# An antibody Fv against an archaeal TNase-like domain-containing protein

Target sequence: MDGDTIVISDERVRLVGIDTPELHPTPEPGALEAKQFVEELCFGKEVGLDVDDLEPKDKYGRTLAIVYVNMDNSWVNLNAELLRVGLAEILYIPPSEFNPYRWLESEN

Starting Fv, with the heavy (H:) and light (L:) chains each numbered sequentially: VH: QVQLVQSGAEVKKPGASVKVSCKASGYSFTRLLMHWVRQAPGQRLEWMGWIDSNSVLKKYSQKFQGRVTITRDTSASTAYMELSSLRSEDTAVYYCAGAETGKRFSYALDYWGQGTLVTVSS VL: DIQMTQSPSTLSASVGDRVTITCRASQSIYTQLAWYQQKPGKAPKLLIYDATSLQSGVPSRFSGSGSGTEFTLTISSLQPDDFATYYCQQGNILSITFGQGTKVEIK

Co-folded model of the target and the binder:
């Protein structure tokens, strides 16, 4: 999959609120890095989904969610981290319960 | 604008560990990815890793995996780098360097600490 | 890892000269390249990011060009403050590498 679509237990999950560079037909700048970043964070880790209650699936049948990854007994918002490290851009498509602009504003 | 102030120089023996601190001011610490870069005398800059100052997420350079630990204390606006099992080859100036979060295509290191000389000698 | 090779390693020049430093990447890095200036005993200073964008506070005599695998830092008219070592840097968030440096010395 690419950096904003992953498969968890045979379910296709679209990382809500963000857009990563396209892998196909030829990788855009950052596409391989975004894919590798997601793979490294998620491999062998406990993950959780917070499905978008206002729009649970997109038109392609992918589950729209925040993906949380457990690292060192802390849950990391993967969608937010991709934005923060510069591997994704905001893609806000209403309706959605999640506001990706807040992920760039620092939690403190 | 952003100021990064590092702890003072250290002298260590082989096999010991060193922990260098980097305190940020003049900007929100949580808006930075904090990198660590070292430079041995007469050598090029060498990237060691980073931590997102607002999470536990970090990445280490392959060369330092297993010996480096990068942490942060958000309430103190401070990042830390600890290097263990020191050898004489680890003698270098260690810099913290901050990159603003959320900047796509710009992985440049905007802000630099003054550097911390770590000398490893027997 | 992407290898970054700078040329020349050392450059002798006079005040007023046009100075050009080249950085070559072992594979395409698009425009993901930065240039730094470092003086002895000081931290590096960011000059150019995203290959061509001038960092705030950096004199306009500095300019960057290139994309893909070959990049150039140019100083249009060398000033006394410009005698230093210059480094290129490529990086994505997964791995950052620096060139070996180009020392610009007084002729």
């Amino acid at each position: 999959m690419d950096g904003d679509t992953i498969v968890i237990s045979d379910e296709r999950v679209r990382l809500v609120g963000i857009d990563t560079p396209e892998l196909h037909p030829t990788p855009e700048p950052g596409a391989l890095e975004a894919k590798q970043f997601v793979e490294e964070l998620c491999f062998g880790k406990e993950v959780g989904l917070d499905v978008d209650d206002l729009e649970p699936k997109d038109k392609y049948g992918r589950t729209l969610a925040i993906v949380y990854v457990n690292m060192d007994n802390s849950w990391v918002n993967l969608n937010a981290e991709l934005l923060r490290v510069g591997l994704a851009e905001i893609l806000y498509i209403p309706p959605s319960e999640f506001n990706p602009y807040r992920w760039l504003e620092s939690e403190n | 604008q952003v100021q990064l102030v590092q702890s003072g120089a250290e002298v260590k023996k082989p096999g010991a560990s060193v922990k260098v601190s980097c305190k940020a001011s003049g900007y929100s610490f949580t808006r930075l990815l904090m990198h660590w870069v070292r430079q041995a005398p007469g050598q090029r800059l060498e990237w060691m890793g980073w931590i997102d100052s607002n999470s536990v997420l970090k990445k280490y350079s392959q060369k330092f995996q297993g010996r480096v630990t990068i942490t942060r204390d958000t309430s103190a606006s401070t990042a830390y780098m600890e290097l263990s099992s020191l050898r004489s080859e680890d003698t270098a100036v260690y810099y913290c360097a901050g990159a603003e979060t959320g900047k796509r295509f710009s992985y440049a290191l905007d802000y630099w600490g003054q550097g911390t000389l770590v000398t490893v000698s027997s | 890892d992407i290898q970054m090779t700078q040329s020349p390693s050392t450059l002798s020049a006079s005040v007023g000269d046009r100075v050009t430093i080249t950085c070559r990447a072992s594979q395409s890095i698009y425009t993901q390249l930065a240039w730094y200036q470092q003086k002895p005993g000081k931290a590096p200073k960011l000059l150019i990011y995203d290959a061509t964008s001038l960092q705030s506070g950096v004199p306009s005599r500095f300019s960057g060009s290139g994309s893909g695998t070959e990049f150039t830092l140019t100083i249009s008219s060398l000033q006394p403050d410009d005698f230093a070592t210059y480094y290129c840097q490529q990086g994505n968030i997964l791995s950052i590498t620096f060139g070996q440096g180009t020392k610009v010395e007084i002729k």

All structures and binding effects here came from a model's in silico assessment of the interface, and none was measured.

## CDR-L1 and the contacts around target V85

We began with H:S28Y+L:Y30K, which underperformed the starting design in silico. H:S28 had only grazed target S106, and the tyrosine found no steady partner. In CDR-L1, L:Y30 had rested against target P29, and the lysine did too. A flat aromatic ring generally suits proline better than a flexible, charged chain does, which may explain the loss, though either replacement could have contributed. The starting design remained the current lead.

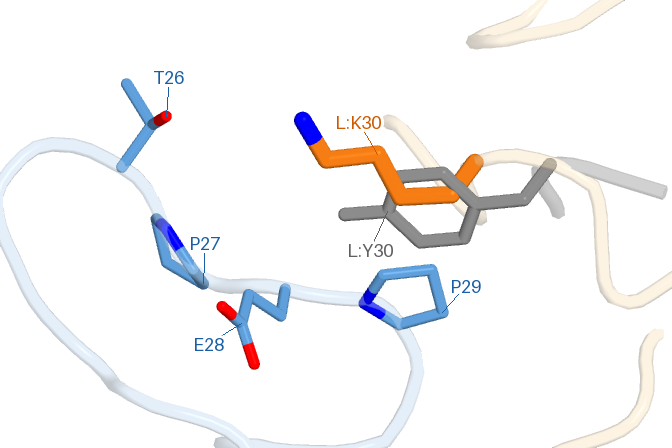
L:Y30K beside target T26, P27, E28 and P29, with the old side chain in gray, the new one in orange and target residues in blue. These views use one predicted model apiece and draw its polar contacts as dashes; the text follows the consensus of the predictions, so the two can differ.

The next step, H:R104S+L:I93L, was computed to be strongly unfavorable and was dropped. H:R104 had formed a salt bridge with target E89, while L:I93 had sat against the hydrophobic group of target F37, V85 and L87. The model could not place the variant reliably, so there were no new contacts to read. Leucine is as hydrophobic as isoleucine but branches farther from the backbone, and shape may matter here. The pair did not separate that possibility from an effect of the serine.

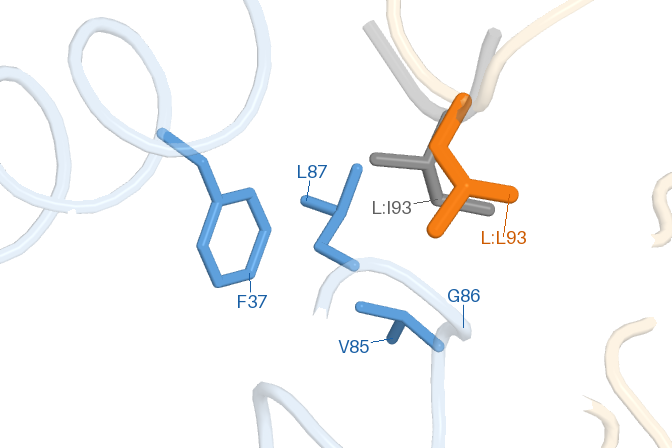
L:I93L with target F37, V85, G86 and L87.

H:W50L+H:D52R+H:N54R was expected to be a much weaker binder, and we set it aside. In CDR-H2, H:W50 had covered target F37 and V85, H:D52 had made a salt bridge with target R84 despite lying near the like charge of E81, and H:N54 had brushed R84 and the target's tail. No dependable binding mode emerged. Plausibly, removing the acid and putting two arginines beside R84 turned attraction into repulsion, while the leucine offered less surface than the tryptophan.

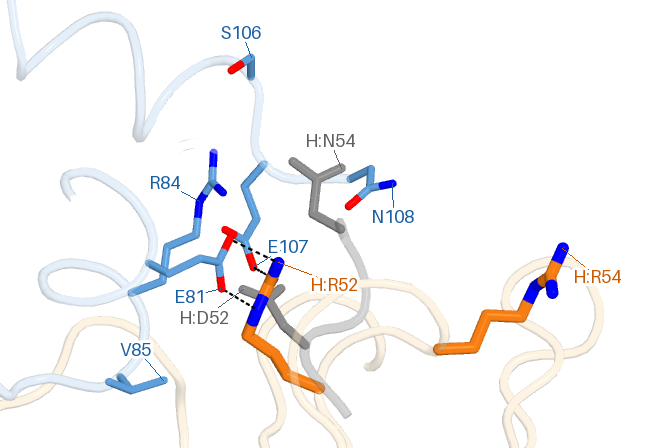
H:D52R+H:N54R near target E81, R84, V85 and the tail residues S106 to N108.

## CDR-H3 and CDR-L3

H:T101I+H:F105L came out about level by the score, leaving the current lead in place. H:T101 had leaned on target R84, and the isoleucine kept that contact and reached target L104. H:F105 had been at the fringe of target P29 and G86, whereas the leucine had no consistent contact. Elsewhere, H:R31 gained a hydrogen bond to the backbone of target L104 and touched S106. So a longer list of contacts did not by itself improve the prediction.

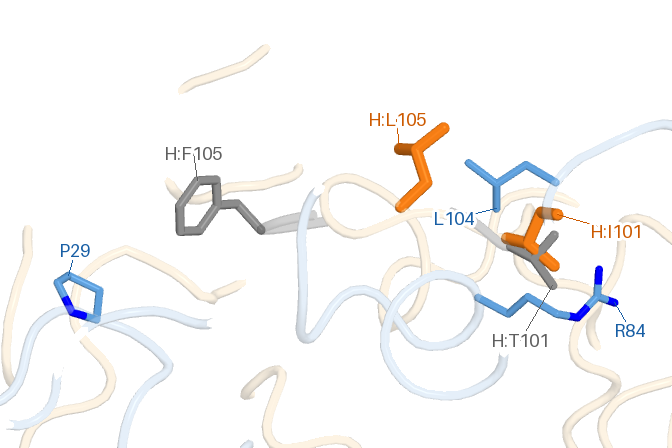
H:T101I+H:F105L with target P29, R84 and L104.

With H:Y107F+L:N92S, the computed effect was roughly neutral, and neither replacement was kept. Removing the hydroxyl of H:Y107 removed its hydrogen bond to the backbone of target G86, leaving a ring that only skimmed target E33, V85 and L87. The serine at L:92 stayed against E33, as the asparagine had, and added a hydrogen bond to it. One bond may have paid for the other, or neither may have mattered much.

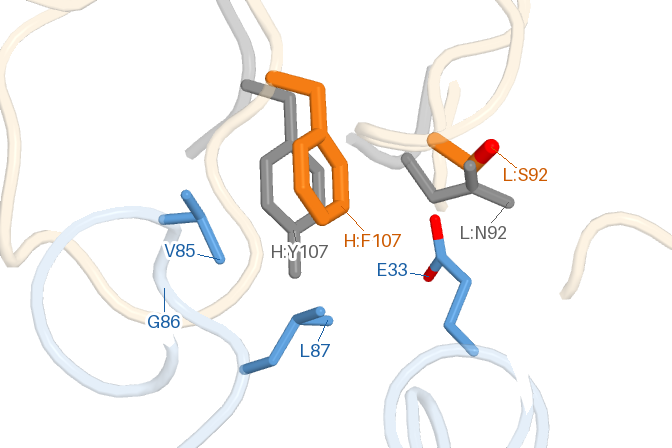
H:Y107F+L:N92S with target E33, V85, G86 and L87.

## The face around target F37 and R84

H:L57Y+L:L94G underperformed badly in silico and went no further. Both leucines had touched target F37, with H:L57 also reaching L41, M71 and E81, and L:L94 reaching Q36. The variant's position on the target was uncertain. One could infer that tyrosine was too long for the space at H:57, that glycine left F37 partly uncovered, or both.

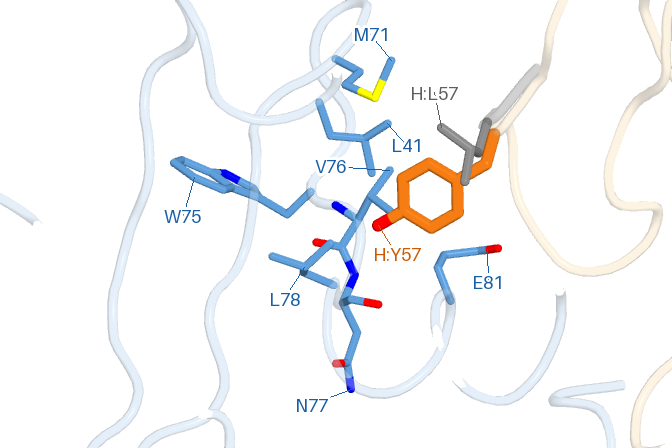
H:L57Y, laid onto the earlier design's pose, among target L41, M71, W75 to L78 and E81.

Next came H:D52Y+H:Y107R+L:I93L, far inferior by the score and likewise discarded. It gave up the aspartate that paired with target R84, replaced the ring by target G86 with a positive charge, and reshaped the side chain against target F37, V85 and L87. Again the model found no trustworthy arrangement. Losing H:D52 and introducing L:I93L had now each featured in two large losses, making both suspect without isolating either.

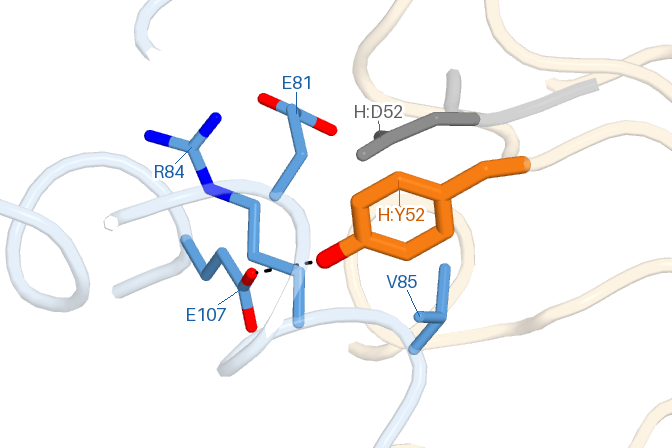
H:D52Y with target E81, R84, V85 and E107.

For H:W50D+H:T101V+H:F105V, the expectation was a far weaker binder, so the current lead stayed. H:T101 had contacted target R84 and H:F105 had been peripheral, and the variant could not be placed well enough to see what the valines did. The likeliest problem was the aspartate at H:50, which put a small, charged group where a broad ring had covered target F37 and V85. Burying a charge against such residues is usually costly.

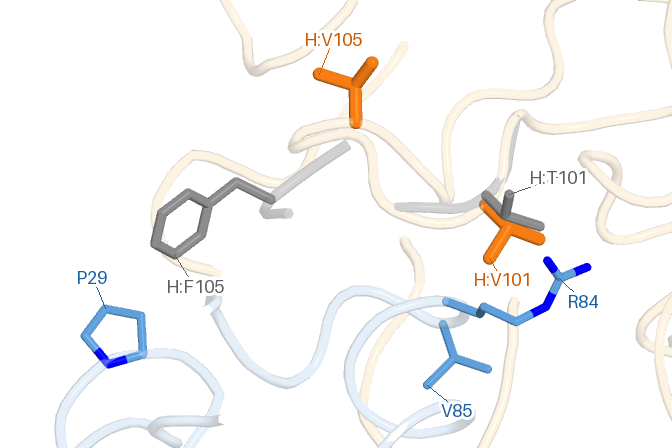
H:T101V+H:F105V, laid onto the earlier design's pose, with target P29, R84 and V85.

H:L33I+H:L57I+H:G102D was computed to be highly unfavorable and was not carried forward. H:L33 had touched target V85, H:L57 had sat among target F37, L41, M71 and E81, and H:G102 had made a backbone-to-backbone hydrogen bond with target R84. The resulting complex was too uncertain to interpret. Each isoleucine moved bulk toward the main chain, and the aspartate added a side chain where the two backbones met closely. Any of these could have spoiled the fit.

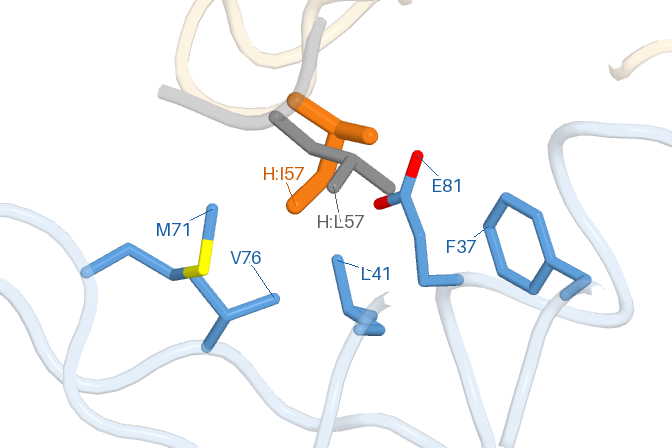
H:L57I with target F37, L41, M71, V76 and E81.

## Target E89 and the hydrophobic patch

H:T101V+H:R104G+L:I93V performed about as well as the current lead in silico and did not displace it. H:V101 still lay against target R84, and the shorter L:V93 kept target V85 and L87 but lost F37. The glycine gave up the salt bridge to target E89 and merely brushed G86. Meanwhile H:F105 settled against target A88 and E89, and H:R31 hydrogen-bonded to the backbone of target L104.

This step cast light on the earlier H:R104S+L:I93L result. The salt bridge was apparently dispensable, at least in this combination, which shifted suspicion toward the leucine. Valine shares isoleucine's beta branch, and that may be the shape L:93 needs.

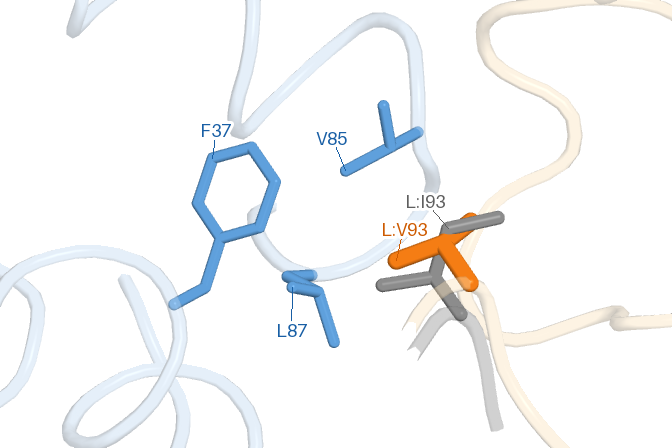
L:I93V against target F37, V85 and L87.

The step H:T30S+L:L94I was inferior by the score, and we left it behind. The serine preserved the backbone hydrogen bond from H:30 to target R84. The isoleucine kept the leucine's contacts with target Q36 and F37 and added E33. The contacts did not explain this loss.

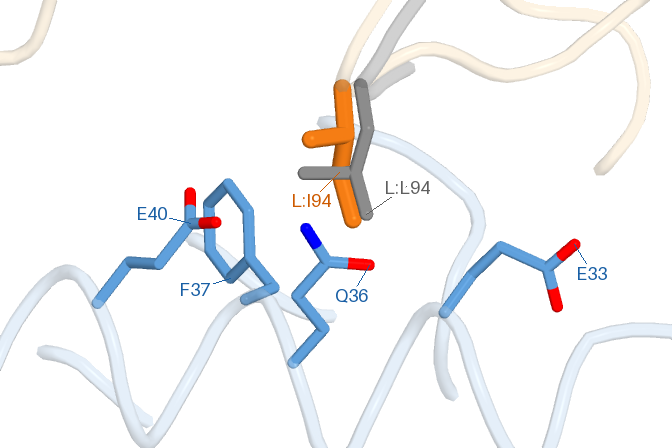
L:L94I with target E33, Q36, F37 and E40.

H:L33V+H:Y107F was expected to be a weaker binder and was not adopted. The shorter valine hardly reached target V85, which H:L33 had covered, and H:W50 lost its contact with V85 as well. H:F107 exchanged the tyrosine's hydrogen bond to target G86 for contact with L87. Since H:Y107F had already appeared in a neutral step, the thinner packing around V85 seemed the likelier cause.

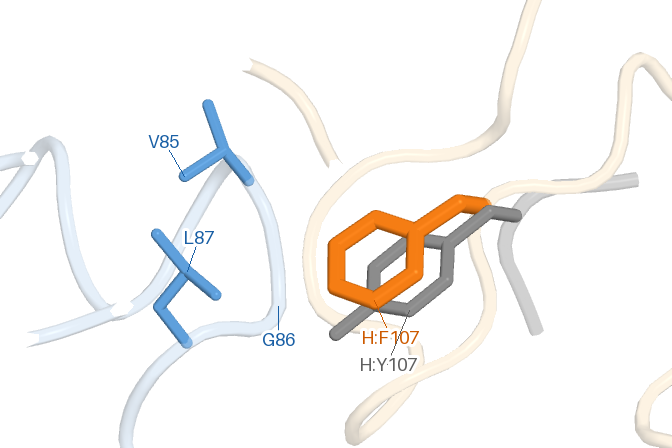
H:Y107F near target V85, G86 and L87.

## The target's loops at G86 and P29

H:N54G+H:R104P outperformed the starting design in silico and became the current lead. H:54 remained marginal, with the glycine just skirting target R84 and E107. The proline lost the salt bridge to target E89 but stayed in contact with that residue. H:F105 came against target A88 and E89, as it had in the variant carrying H:R104G, and H:Y107 now also packed against target G86. Proline may have steadied CDR-H3 in a shape that fitted this loop, although the glycine could also have helped by easing a turn in CDR-H2.

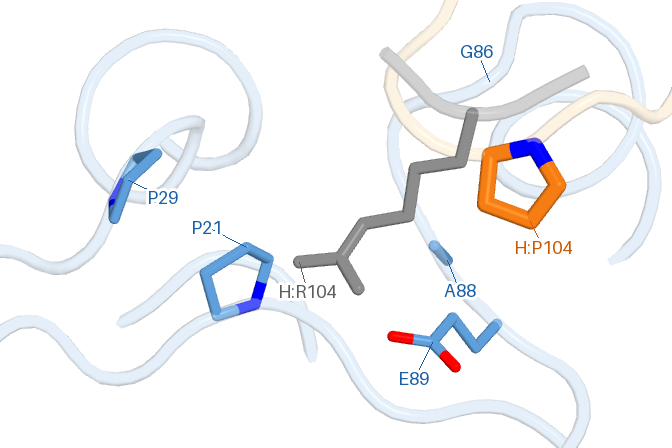
H:R104P with target P21, P29, G86, A88 and E89.

On that background, H:E100P+H:Y107F was computed to be favorable, and both replacements joined the current lead. Neither glutamate nor proline at H:100 had a lasting contact with the target. H:F107 lost the hydrogen bond to target G86 but still lay against it. Farther away, H:T30 gained a hydrogen bond to the backbone of target E105, H:R31 met E105, and H:S55 met target E107.

H:Y107F had now appeared in neutral, losing and winning steps, so it could not simply take the credit. The proline may have acted indirectly, by shaping the loop or by removing a negative charge from a binder facing an acidic target.

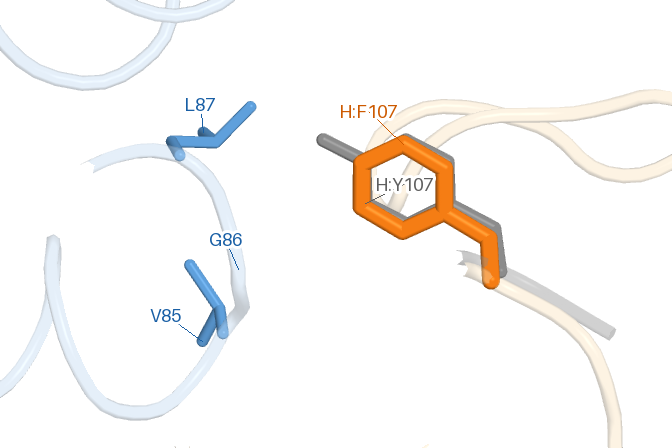
H:Y107F with target V85, G86 and L87.

Then H:K103R+L:Y30F+L:Q32W proved superior by the score and took over as the current lead. The arginine, like the lysine, only grazed target G86, and L:F30 kept an aromatic ring on target P29. The visible change was at L:32, where glutamine had made no steady contact and tryptophan lay across target P29, G30 and E33. A broad ring suits the exposed surface of a proline and a glycine, so it was a plausible source of the gain, though it was never tried alone.

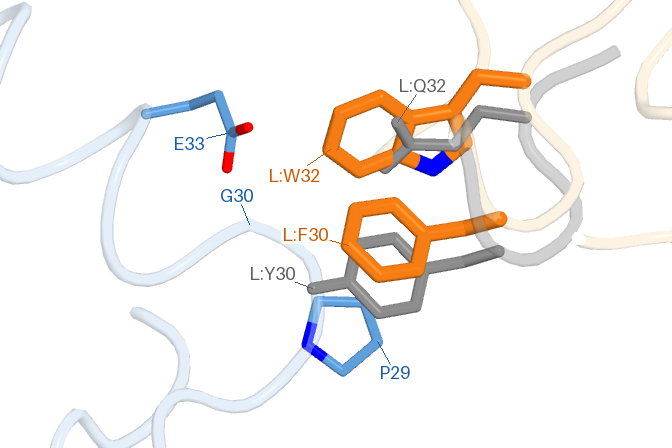
L:Y30F+L:Q32W with target P29, G30 and E33.

## The whole interface

That design was the best overall, with a confidently modelled interface, and it was expected to be a much stronger binder than the start. It carried H:N54G+H:E100P+H:K103R+H:R104P+H:Y107F and L:Y30F+L:Q32W.

Final sequences: VH: QVQLVQSGAEVKKPGASVKVSCKASGYSFTRLLMHWVRQAPGQRLEWMGWIDSGSVLKKYSQKFQGRVTITRDTSASTAYMELSSLRSEDTAVYYCAGAPTGRPFSFALDYWGQGTLVTVSS VL: DIQMTQSPSTLSASVGDRVTITCRASQSIFTWLAWYQQKPGKAPKLLIYDATSLQSGVPSRFSGSGSGTEFTLTISSLQPDDFATYYCQQGNILSITFGQGTKVEIK

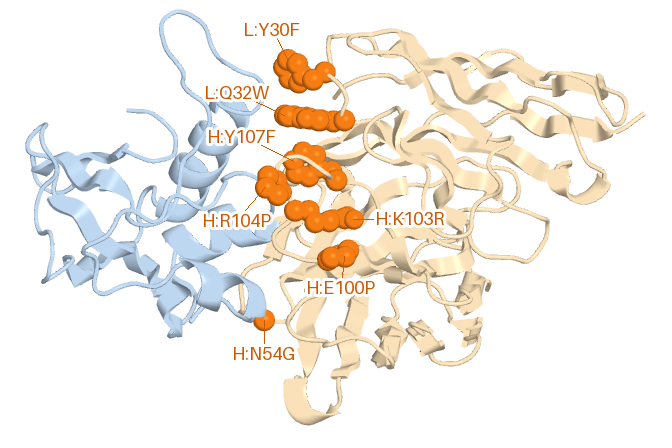
The whole final complex, with the target in pale blue, the binder in pale orange and side chains that differ from the start as orange spheres.

So what did this target want? The predictions favored well-fitted hydrophobic side chains over target F37, V85 and L87: leucines at H:33, H:57 and L:94, tryptophan at H:50, and a beta-branched residue at L:93. Beside that patch, they favored keeping H:D52 paired with target R84, whose other partners were the backbones of H:T30 and H:G102. Salt bridges from H:K59 to target E40 and from H:R31 to target E105 were also present, though never tested directly.

Along the target's loops, the predictions favored aromatic rings: L:F30 and L:W32 at P29, H:F107 at G86, and H:F105, which ended up against P21, G30 and L87 with a backbone hydrogen bond to G86. Prolines at H:100 and H:104 accompanied gains, and neither the salt bridge to target E89 nor the hydroxyl at H:107 appeared essential.

With the caveat that every step combined replacements, the predictions argued against shrinking or charging H:50, giving up the acid at H:52, adding a side chain at H:102, shortening H:33 or L:94, enlarging H:57, and putting lysine at L:30. Even exchanges between leucine and isoleucine around the hydrophobic patch appeared only in designs predicted to bind more weakly.